# Mutating a minibinder against a Nostoc VapC toxin

The target was a type II toxin-antitoxin system VapC family toxin from an unclassified Nostoc, possibly a single domain of it.

Target sequence: MIGLDTNILVRYLTKDDEKQWMQAAEIIEGGEQCFVANIVLCELVWVLRNKPYQFSREEISNTIDLMLQCGSISVLQIYQMRKKILAPSP

Starting binder: SKREMIKELVEEINELLKGVDSDISKRLRKIMKDFEDDEDLELGIDMLRLILEVAKEEVERIKEN

Folding the sequences together gives this model.
């Protein structure tokens, strides 16, 4: 099982550098199960929110959804976060 | 109000991490400072709630070690 760091996730999800994206994809799609710790989720959202990306809340939500669709990424902790961040505003 | 919720979350996180000097706690403090002032108050609240959960996990990890 491989713990994904924030840099690998950013390269994979944004695809802003093709070579680094391919390197991240080899890890994420390489057949070994991956997991994302909660601190890494915090940092991912933080990176996406800041320059150069400046993602909106909706764009961040969509990005997390894409990550959750990856069958190689463990979702147990992500499910609880997704419910809190992706739920409609009251 | 949403601003009051943000203030209360920040106070709770700071109290929980008081005296904690781990790598994770330093990273959380940096992230918190950006989200407590975010223009999107709902995103700010969502992120501060996640930060609070991570802070609780870190404190429990330190106690167990």
């Amino acid at each position: 099982m491989i713990g994904l760091d924030t840099n690998i996730l950013v390269r994979y999800l944004t695809k802003d550098d093709e070579k680094q994206w391919m390197q991240a994809a080899e890890i994420i799609e390489g057949g070994e199960q991956c997991f994302v710790a909660n601190i890494v989720l915090c940092e991912l959202v933080w990176v996406l929110r800041n320059k150069p990306y400046q993602f909106s809340r909706e764009e961040i939500s969509n990005t997390i959804d894409l990550m959750l669709q990856c069958g190689s990424i463990s979702v147990l902790q992500i499910y609880q976060m997704r419910k809190k961040i992706l739920a409609p505003s009251p | 109000s949403k601003r009051e919720m943000i203030k209360e979350l920040v106070e709770e996180i700071n109290e929980l991490l008081k005296g904690v000097d781990s790598d994770i706690s330093k990273r959380l403090r940096k992230i918190m400072k950006d989200f407590e002032d975010d223009e999107d108050l709902e995103l700010g609240i969502d992120m501060l709630r996640l930060i609070l959960e991570v802070a609780k996990e870190e404190v429990e990890r330190i106690k167990e070690n």

Every structure and binding outcome described here was predicted by computation, not measured.

## 1. Position 40

The first variant changed binder aspartate 40 to threonine, in a loop where the aspartate rested against target Arg57. With this mutation, predicted binding weakened greatly, and the starting design remained the current lead. Thr40 kept no steady contact, suggesting that the arginine favored a negatively charged neighbor.

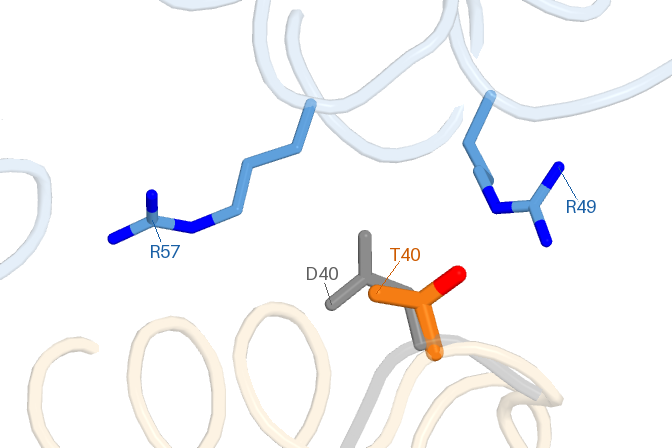
Aspartate 40 to threonine near target Arg49 and Arg57, with the old side chain gray, the new one orange and target residues blue. In every panel, a dashed line is a polar contact in that particular model; the discussion ignores those that don't recur across predictions.

## 2. Positions 21, 30 and 42

This variant combined aspartate 21 to glutamate, lysine 30 to threonine and glutamate 42 to aspartate. Loop residue Asp21 had no steady contact, while Lys30 in helix 2 touched target Trp46 and Glu42 in helix 3 touched target Arg57. The prediction was essentially no effect on binding, and the mutations were not kept. Both contacts survived, and both acidic positions retained their charge, which probably explained the tolerance.

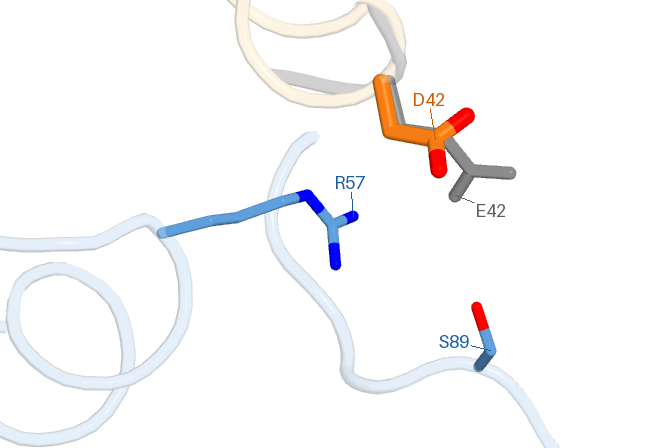
Glutamate 42 to aspartate, with target Arg57 and Ser89.

## 3. Position 27

Arginine 27 to isoleucine replaced a helix 2 residue that lay against target Ile39 and formed a salt bridge with target Glu43. Relative to the current lead, the variant was an equivalent binder in the model and was set aside. Ile27 touched both target residues, so nonpolar packing apparently could substitute for the ion pair.

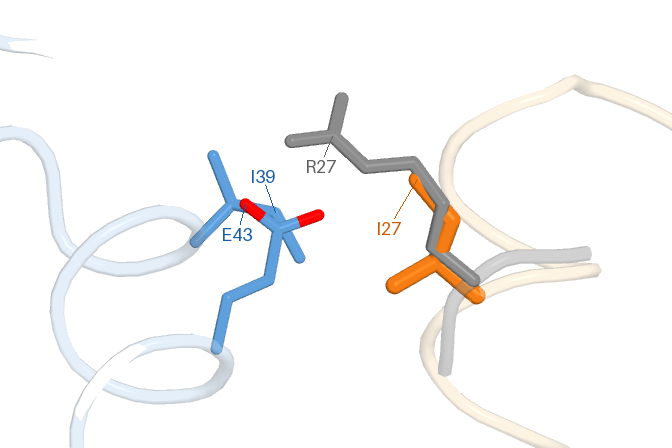
Arginine 27 to isoleucine, with target Ile39 and Glu43.

## 4. Positions 30, 43 and 51

Lysine 30 to arginine came with leucine 43 to glutamate and isoleucine 51 to glutamate. Lys30 touched target Trp46; in helix 3, Leu43 nestled against target Arg49, Arg57 and Ile60, and Ile51 grazed target Cys42. With these mutations, expected binding fell steeply, and none was retained. No reliable bound arrangement emerged. Placing charges in nonpolar surroundings may have been costly, although no mutation was tested alone.

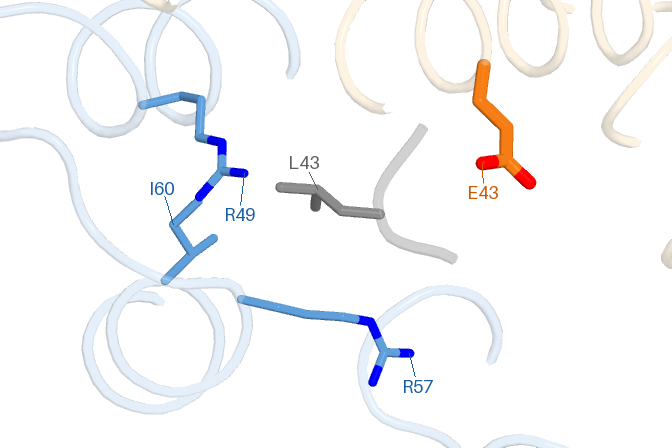
Leucine 43 to glutamate, overlaid on the earlier pose, with target Arg49, Arg57 and Ile60.

## 5. Position 57

Glutamate 57 to tyrosine altered a helix 3 residue hydrogen-bonded to target Asn38. The computed verdict was little change in binding, so the current lead stood. Tyr57 only brushed target Gln77 and Met81, while binder Leu50 lost target Met81 and binder Val54 lost target Ile39. The hydrogen bond seemed dispensable.

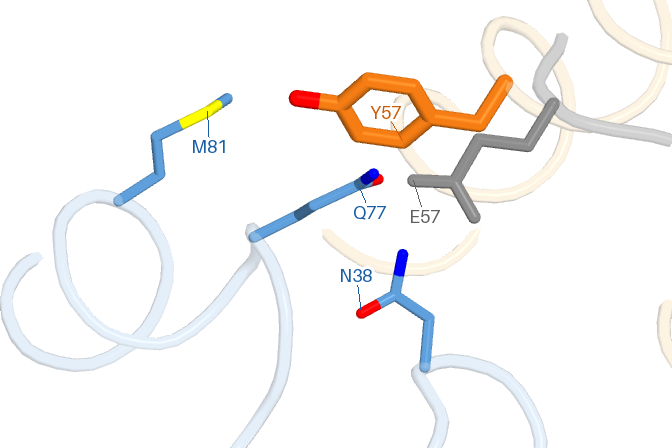
Glutamate 57 to tyrosine, with target Asn38, Gln77 and Met81.

## 6. Position 54

Valine 54 to threonine changed a helix 3 side chain lying against target Asn38 and Ile39. The variant was predicted to be a better binder and became the current lead. Thr54 kept both contacts. Threonine resembles valine with a hydroxyl replacing one methyl, which may have suited the polar asparagine, though no new hydrogen bond was seen.

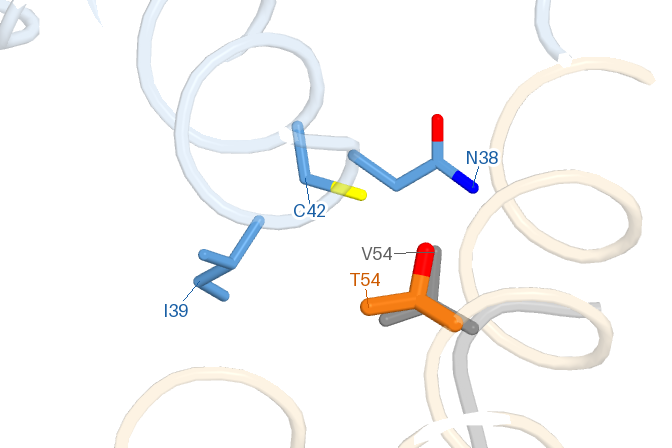
Valine 54 to threonine, with target Asn38, Ile39 and Cys42.

## 7. Position 21

Aspartate 21 to leucine involved a loop residue with no steady hold on the target. When it was applied, predicted binding weakened sharply, and it was dropped. The model could not place the binder confidently. Interface contacts offered no explanation; since glutamate had been tolerated, the loop perhaps needed a polar or acidic residue.

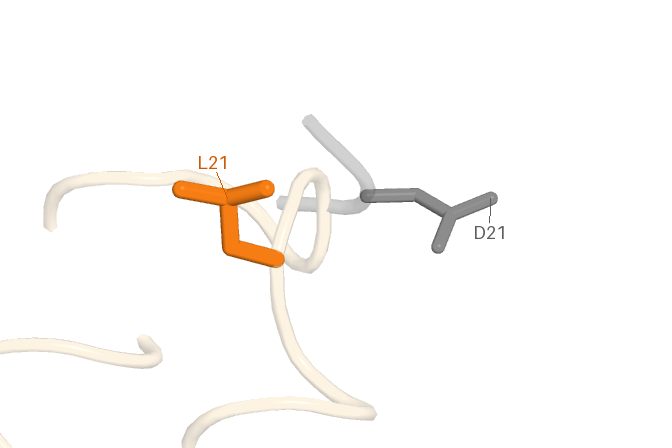
Aspartate 21 to leucine, overlaid on the earlier pose, with no target residue near enough to draw.

## 8. Positions 28, 35 and 43

This variant joined leucine 28 to methionine, phenylalanine 35 to tryptophan and leucine 43 to tryptophan. In helix 2, Leu28 touched target Ile39 and Phe35 sat against target Val45, Trp46 and Arg49; Leu43 met target Arg49, Arg57 and Ile60. The prediction was much reduced binding, and the set was discarded.

Trp43 kept its partners, but Met28 hardly reached target Ile39 and Trp35 lost target Val45. Binder Ile31 also lost target Trp46, and binder Asp40 and Glu42 lost target Arg57. The two bulky rings may have pried the surfaces apart.

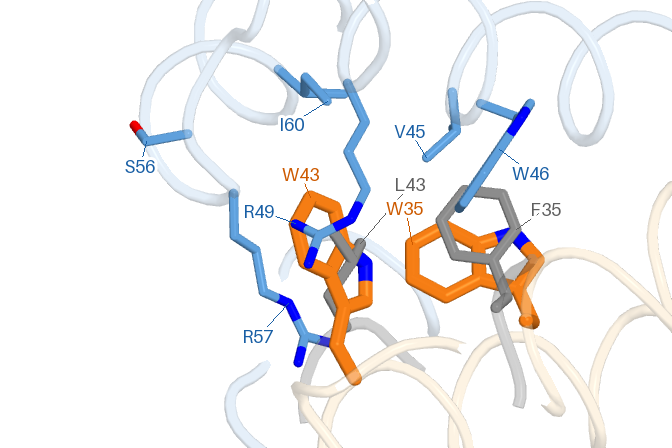
Leucine 43 and phenylalanine 35 to tryptophan, with target Val45, Trp46, Arg49, Ser56, Arg57 and Ile60.

## 9. Positions 31, 35 and 51

Isoleucine 31 to leucine accompanied phenylalanine 35 to histidine and isoleucine 51 to glutamate. Ile31 in helix 2 contacted target Cys42, Glu43 and Trp46, Phe35 covered target Val45, Trp46 and Arg49, and Ile51 skimmed target Cys42. The variant was modelled as a far poorer binder and was not adopted. It had no dependable docked position, plausibly because the mutations together reshaped a nonpolar patch and made it more polar.

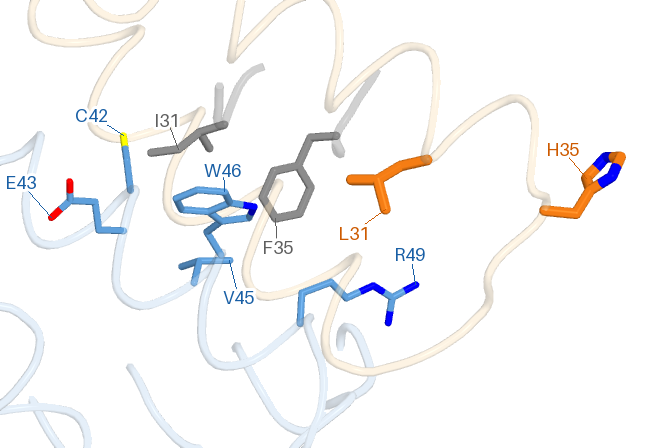
Isoleucine 31 to leucine and phenylalanine 35 to histidine, overlaid on the earlier pose, with target Cys42, Glu43, Val45, Trp46 and Arg49.

## 10. Position 42

Glutamate 42 to aspartate returned on its own. In the current lead, Glu42 touched target Arg57 and formed a salt bridge with it. With the mutation, binding was expected to persist about unchanged, and glutamate stayed. Asp42 still touched the arginine and traded the bridge for a hydrogen bond to target Ser89, apparently an even exchange.

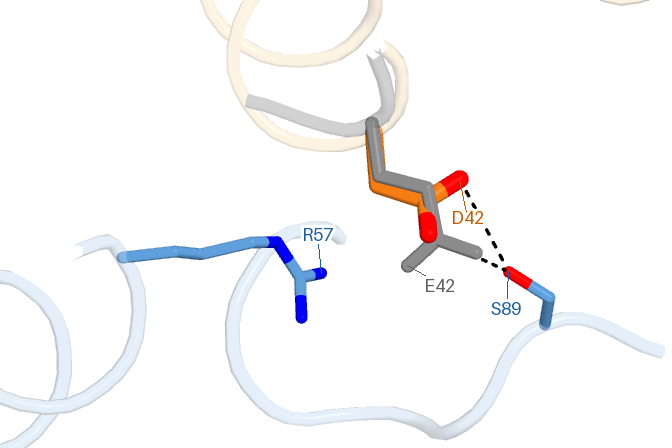
Glutamate 42 to aspartate, with target Arg57 and Ser89.

## 11. Positions 46, 50 and 65

Aspartate 46 to alanine and leucine 50 to alanine, both in helix 3, came with asparagine 65 to glutamine. Asp46 formed a salt bridge with target Arg57 and touched target Ile85, Leu50 contacted target Leu41, Cys42 and Met81, and terminal Asn65 had no steady partner. The prediction was enhanced binding, and all three mutations entered the current lead.

Ala46 lay against target Lys84 and Ile85, and Ala50 against target Met81 and Lys84, while Gln65 remained free. Binder Met5 gained target Pro90, binder Met47 gained target Met81, and binder Glu42 gave up its salt bridge to target Arg57 while gaining a hydrogen bond to the backbone of target Ser89. Smaller side chains probably let the target's C-terminal region settle closer, although individual contributions were not separated.

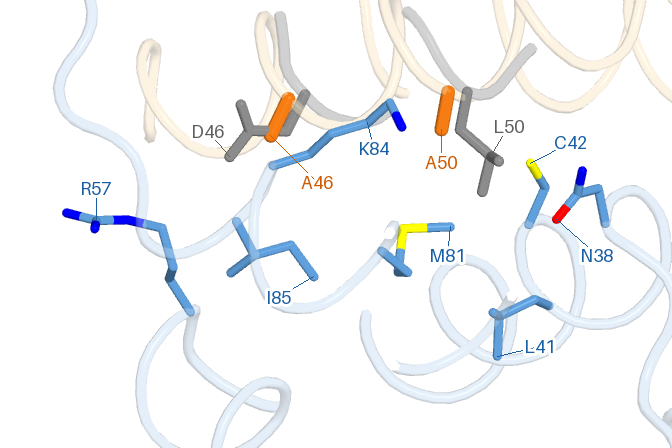
Leucine 50 and aspartate 46 to alanine, with target Asn38, Leu41, Cys42, Arg57, Met81, Lys84 and Ile85.

## 12. Positions 27, 40 and 54

This variant carried arginine 27 to valine, aspartate 40 to tyrosine and threonine 54 to tyrosine. Arg27 engaged target Ile39 and Glu43, Asp40 now formed a salt bridge with target Arg57, and Thr54 touched target Asn38 and Ile39. The result was a much poorer predicted binder, so the current lead stood. No trustworthy complex emerged. Losing the acid at 40 and crowding position 54 were both plausible causes.

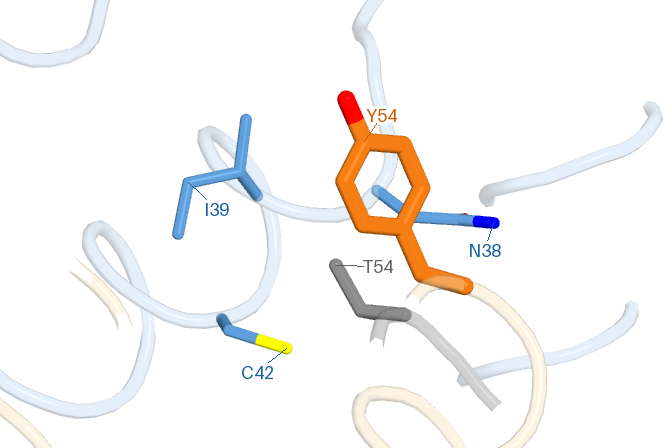
Threonine 54 to tyrosine, overlaid on the earlier pose, with target Asn38, Ile39 and Cys42.

## 13. Positions 27, 35 and 50

Arginine 27 to methionine joined phenylalanine 35 to leucine and alanine 50 to serine. Arg27 met target Ile39 and Glu43, Phe35 met target Val45, Trp46 and Arg49, and Ala50 met target Met81 and Lys84. With these mutations, computed binding weakened severely, and none was kept. The binder's placement became uncertain. Because position 27 had accepted isoleucine, the missing ring or the added hydroxyl seemed likelier causes.

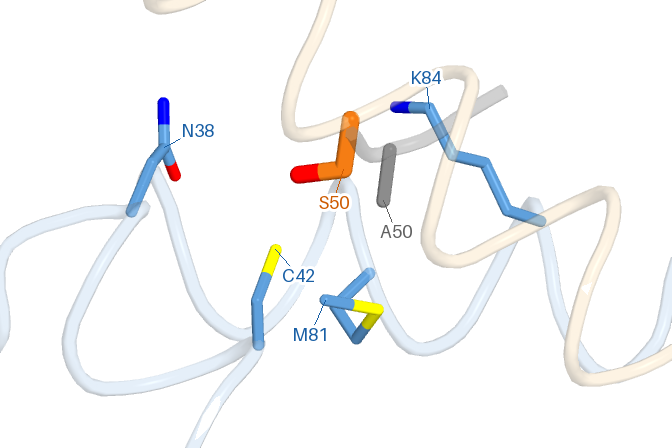
Alanine 50 to serine, overlaid on the earlier pose, with target Asn38, Cys42, Met81 and Lys84.

## 14. Position 51

Isoleucine 51 to tyrosine enlarged a residue that only grazed target Cys42. The prediction was reduced binding, and isoleucine stayed. Tyr51 rested against the cysteine, but binder Met47 lost that contact, suggesting that the ring displaced useful packing.

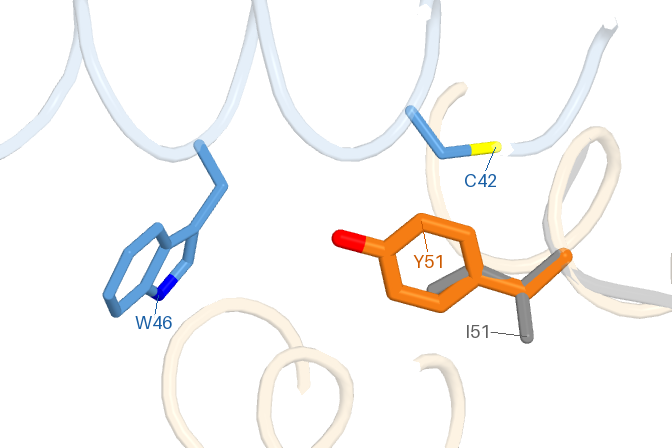
Isoleucine 51 to tyrosine, with target Cys42 and Trp46.

## 15. Position 24

Isoleucine 24 to phenylalanine changed a helix 2 residue touching target Ile39. Relative to the current lead, the variant was a poorer binder in the model and was set aside. Phe24 kept the contact, and binder Lys30 gained one with target Trp46, so the contacts did not explain the decline.

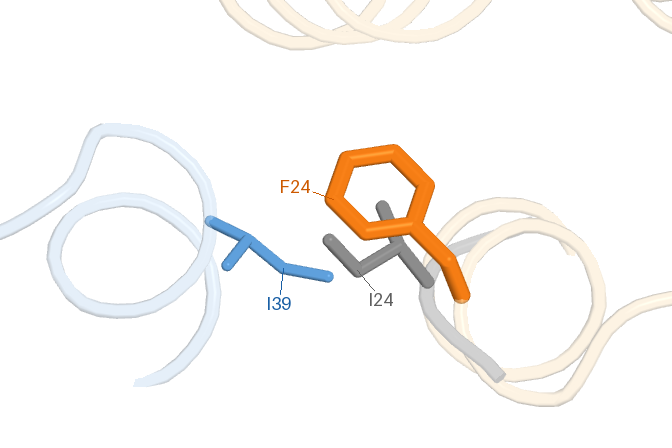
Isoleucine 24 to phenylalanine, with target Ile39.

## 16. Positions 35, 40 and 50

This variant combined phenylalanine 35 to methionine, aspartate 40 to tyrosine and alanine 50 to valine. Phe35 covered target Val45, Trp46 and Arg49, Asp40 paired with target Arg57, and Ala50 touched target Met81 and Lys84. When they were applied, predicted binding dropped greatly, and the current lead was retained.

Met35 had no steady contact, Tyr40 touched target Arg57 without a salt bridge, and Val50 exchanged target Lys84 for Cys42. Binder Leu43 gained target Ile85, but binder Met5, Ile24 and Glu42 each lost a contact. Several anchors seemed to have loosened together.

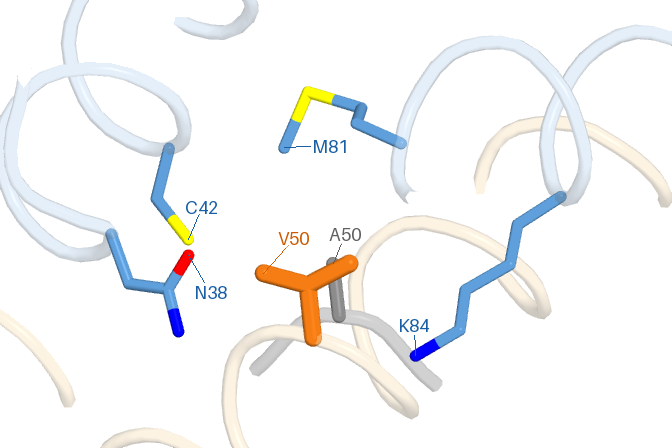
Alanine 50 to valine, with target Asn38, Cys42, Met81 and Lys84.

## 17. Positions 28, 39 and 53

Leucine 28 to glutamine came with glutamate 39 to glutamine and glutamate 53 to tryptophan. Leu28 touched target Ile39, loop residue Glu39 brushed target Arg49, and Glu53 in helix 3 formed a salt bridge with target Lys84. The computed verdict was far weaker binding, and the mutations were discarded.

Gln28 scarcely reached target Ile39, Gln39 had no steady contact, and Trp53 spread over target Asn38, Gln80, Met81 and Lys84. Binder Met47 and Ile51 gained contacts, while binder Ile24, Glu42 and Ala46 lost some. The added packing apparently could not offset the lost ion pair and looser hold on target Ile39.

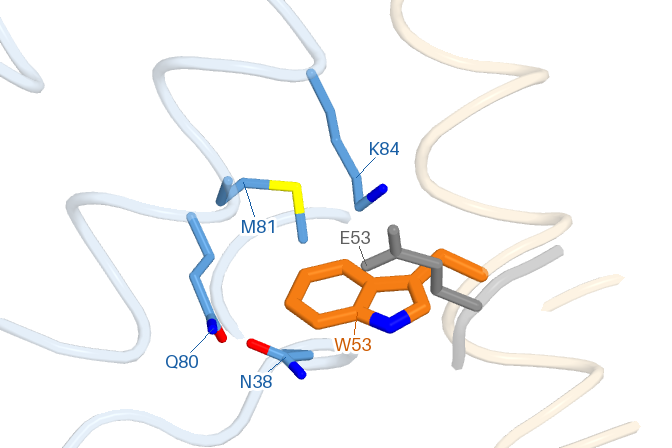
Glutamate 53 to tryptophan, with target Asn38, Gln80, Met81 and Lys84.

## 18. Positions 16, 33 and 42

Leucine 16 to valine and lysine 33 to glutamate accompanied glutamate 42 to aspartate. Leu16 in helix 1 and Lys33 in helix 2 had no steady target contact, whereas Glu42 touched target Arg57 and hydrogen-bonded to target Ser89. The variant was predicted to be a far poorer binder and was not kept. No convincing complex formed in the model. Asp42 had been tolerated in earlier backgrounds, so the other mutations may have disturbed the binder's fold or charge balance.

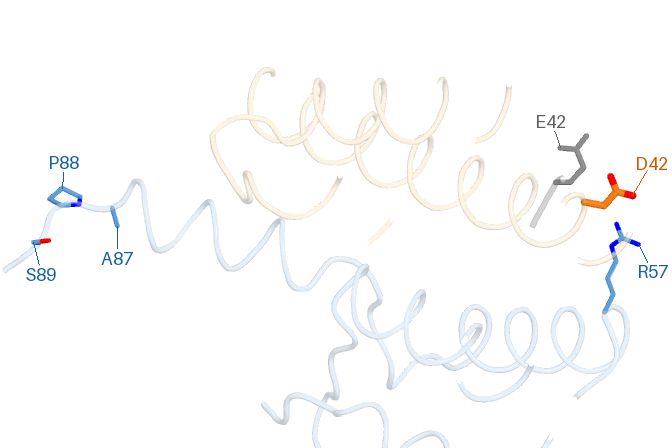
Glutamate 42 to aspartate, with target Arg57, Ala87, Pro88 and Ser89.

## What the target favored

The best design was variant 11, carrying valine 54 to threonine, aspartate 46 to alanine, leucine 50 to alanine and asparagine 65 to glutamine. It was predicted to bind far better than the start, with a confidently modelled interface.

Final binder: SKREMIKELVEEINELLKGVDSDISKRLRKIMKDFEDDEDLELGIAMLRAILETAKEEVERIKEQ

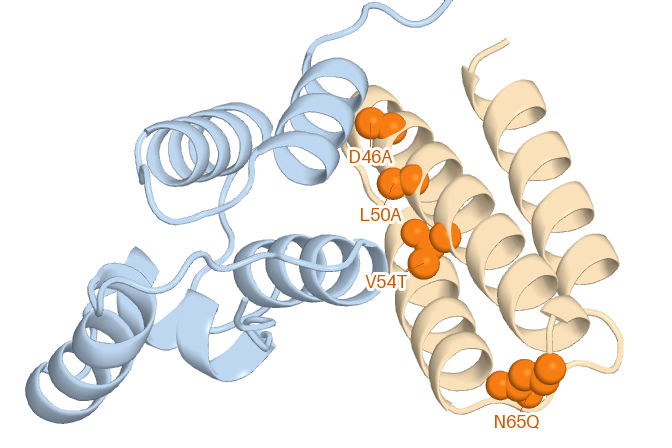
The final complex, with the target pale blue, the binder pale orange and side chains that differ from the start as orange spheres.

The predictions favored a nonpolar center: binder Ile24 and Leu28 against target Ile39, Ile31, Phe35 and Met47 over the patch formed by target Cys42, Val45 and Trp46, and Leu43 beside target Ile60. Every variant replacing Phe35 fared much worse, although each carried other mutations too.

Around that center, the models favored acids facing basic residues: binder Asp38 with target Arg49, Glu53 with target Lys84, and above all Asp40 with target Arg57. Helix 3 did best with small side chains, alanines at 46 and 50 toward target Met81, Lys84 and Ile85, and threonine at 54 beside target Asn38. Binder positions 27, 30, 42 and 57 allowed some latitude.

The predictions argued against aromatic rings at binder positions 24 and 51, leucine at 21, and removal of the acid at 40. Less certainly, since those mutations came in groups, they also argued against adding charge or bulk to the nonpolar center.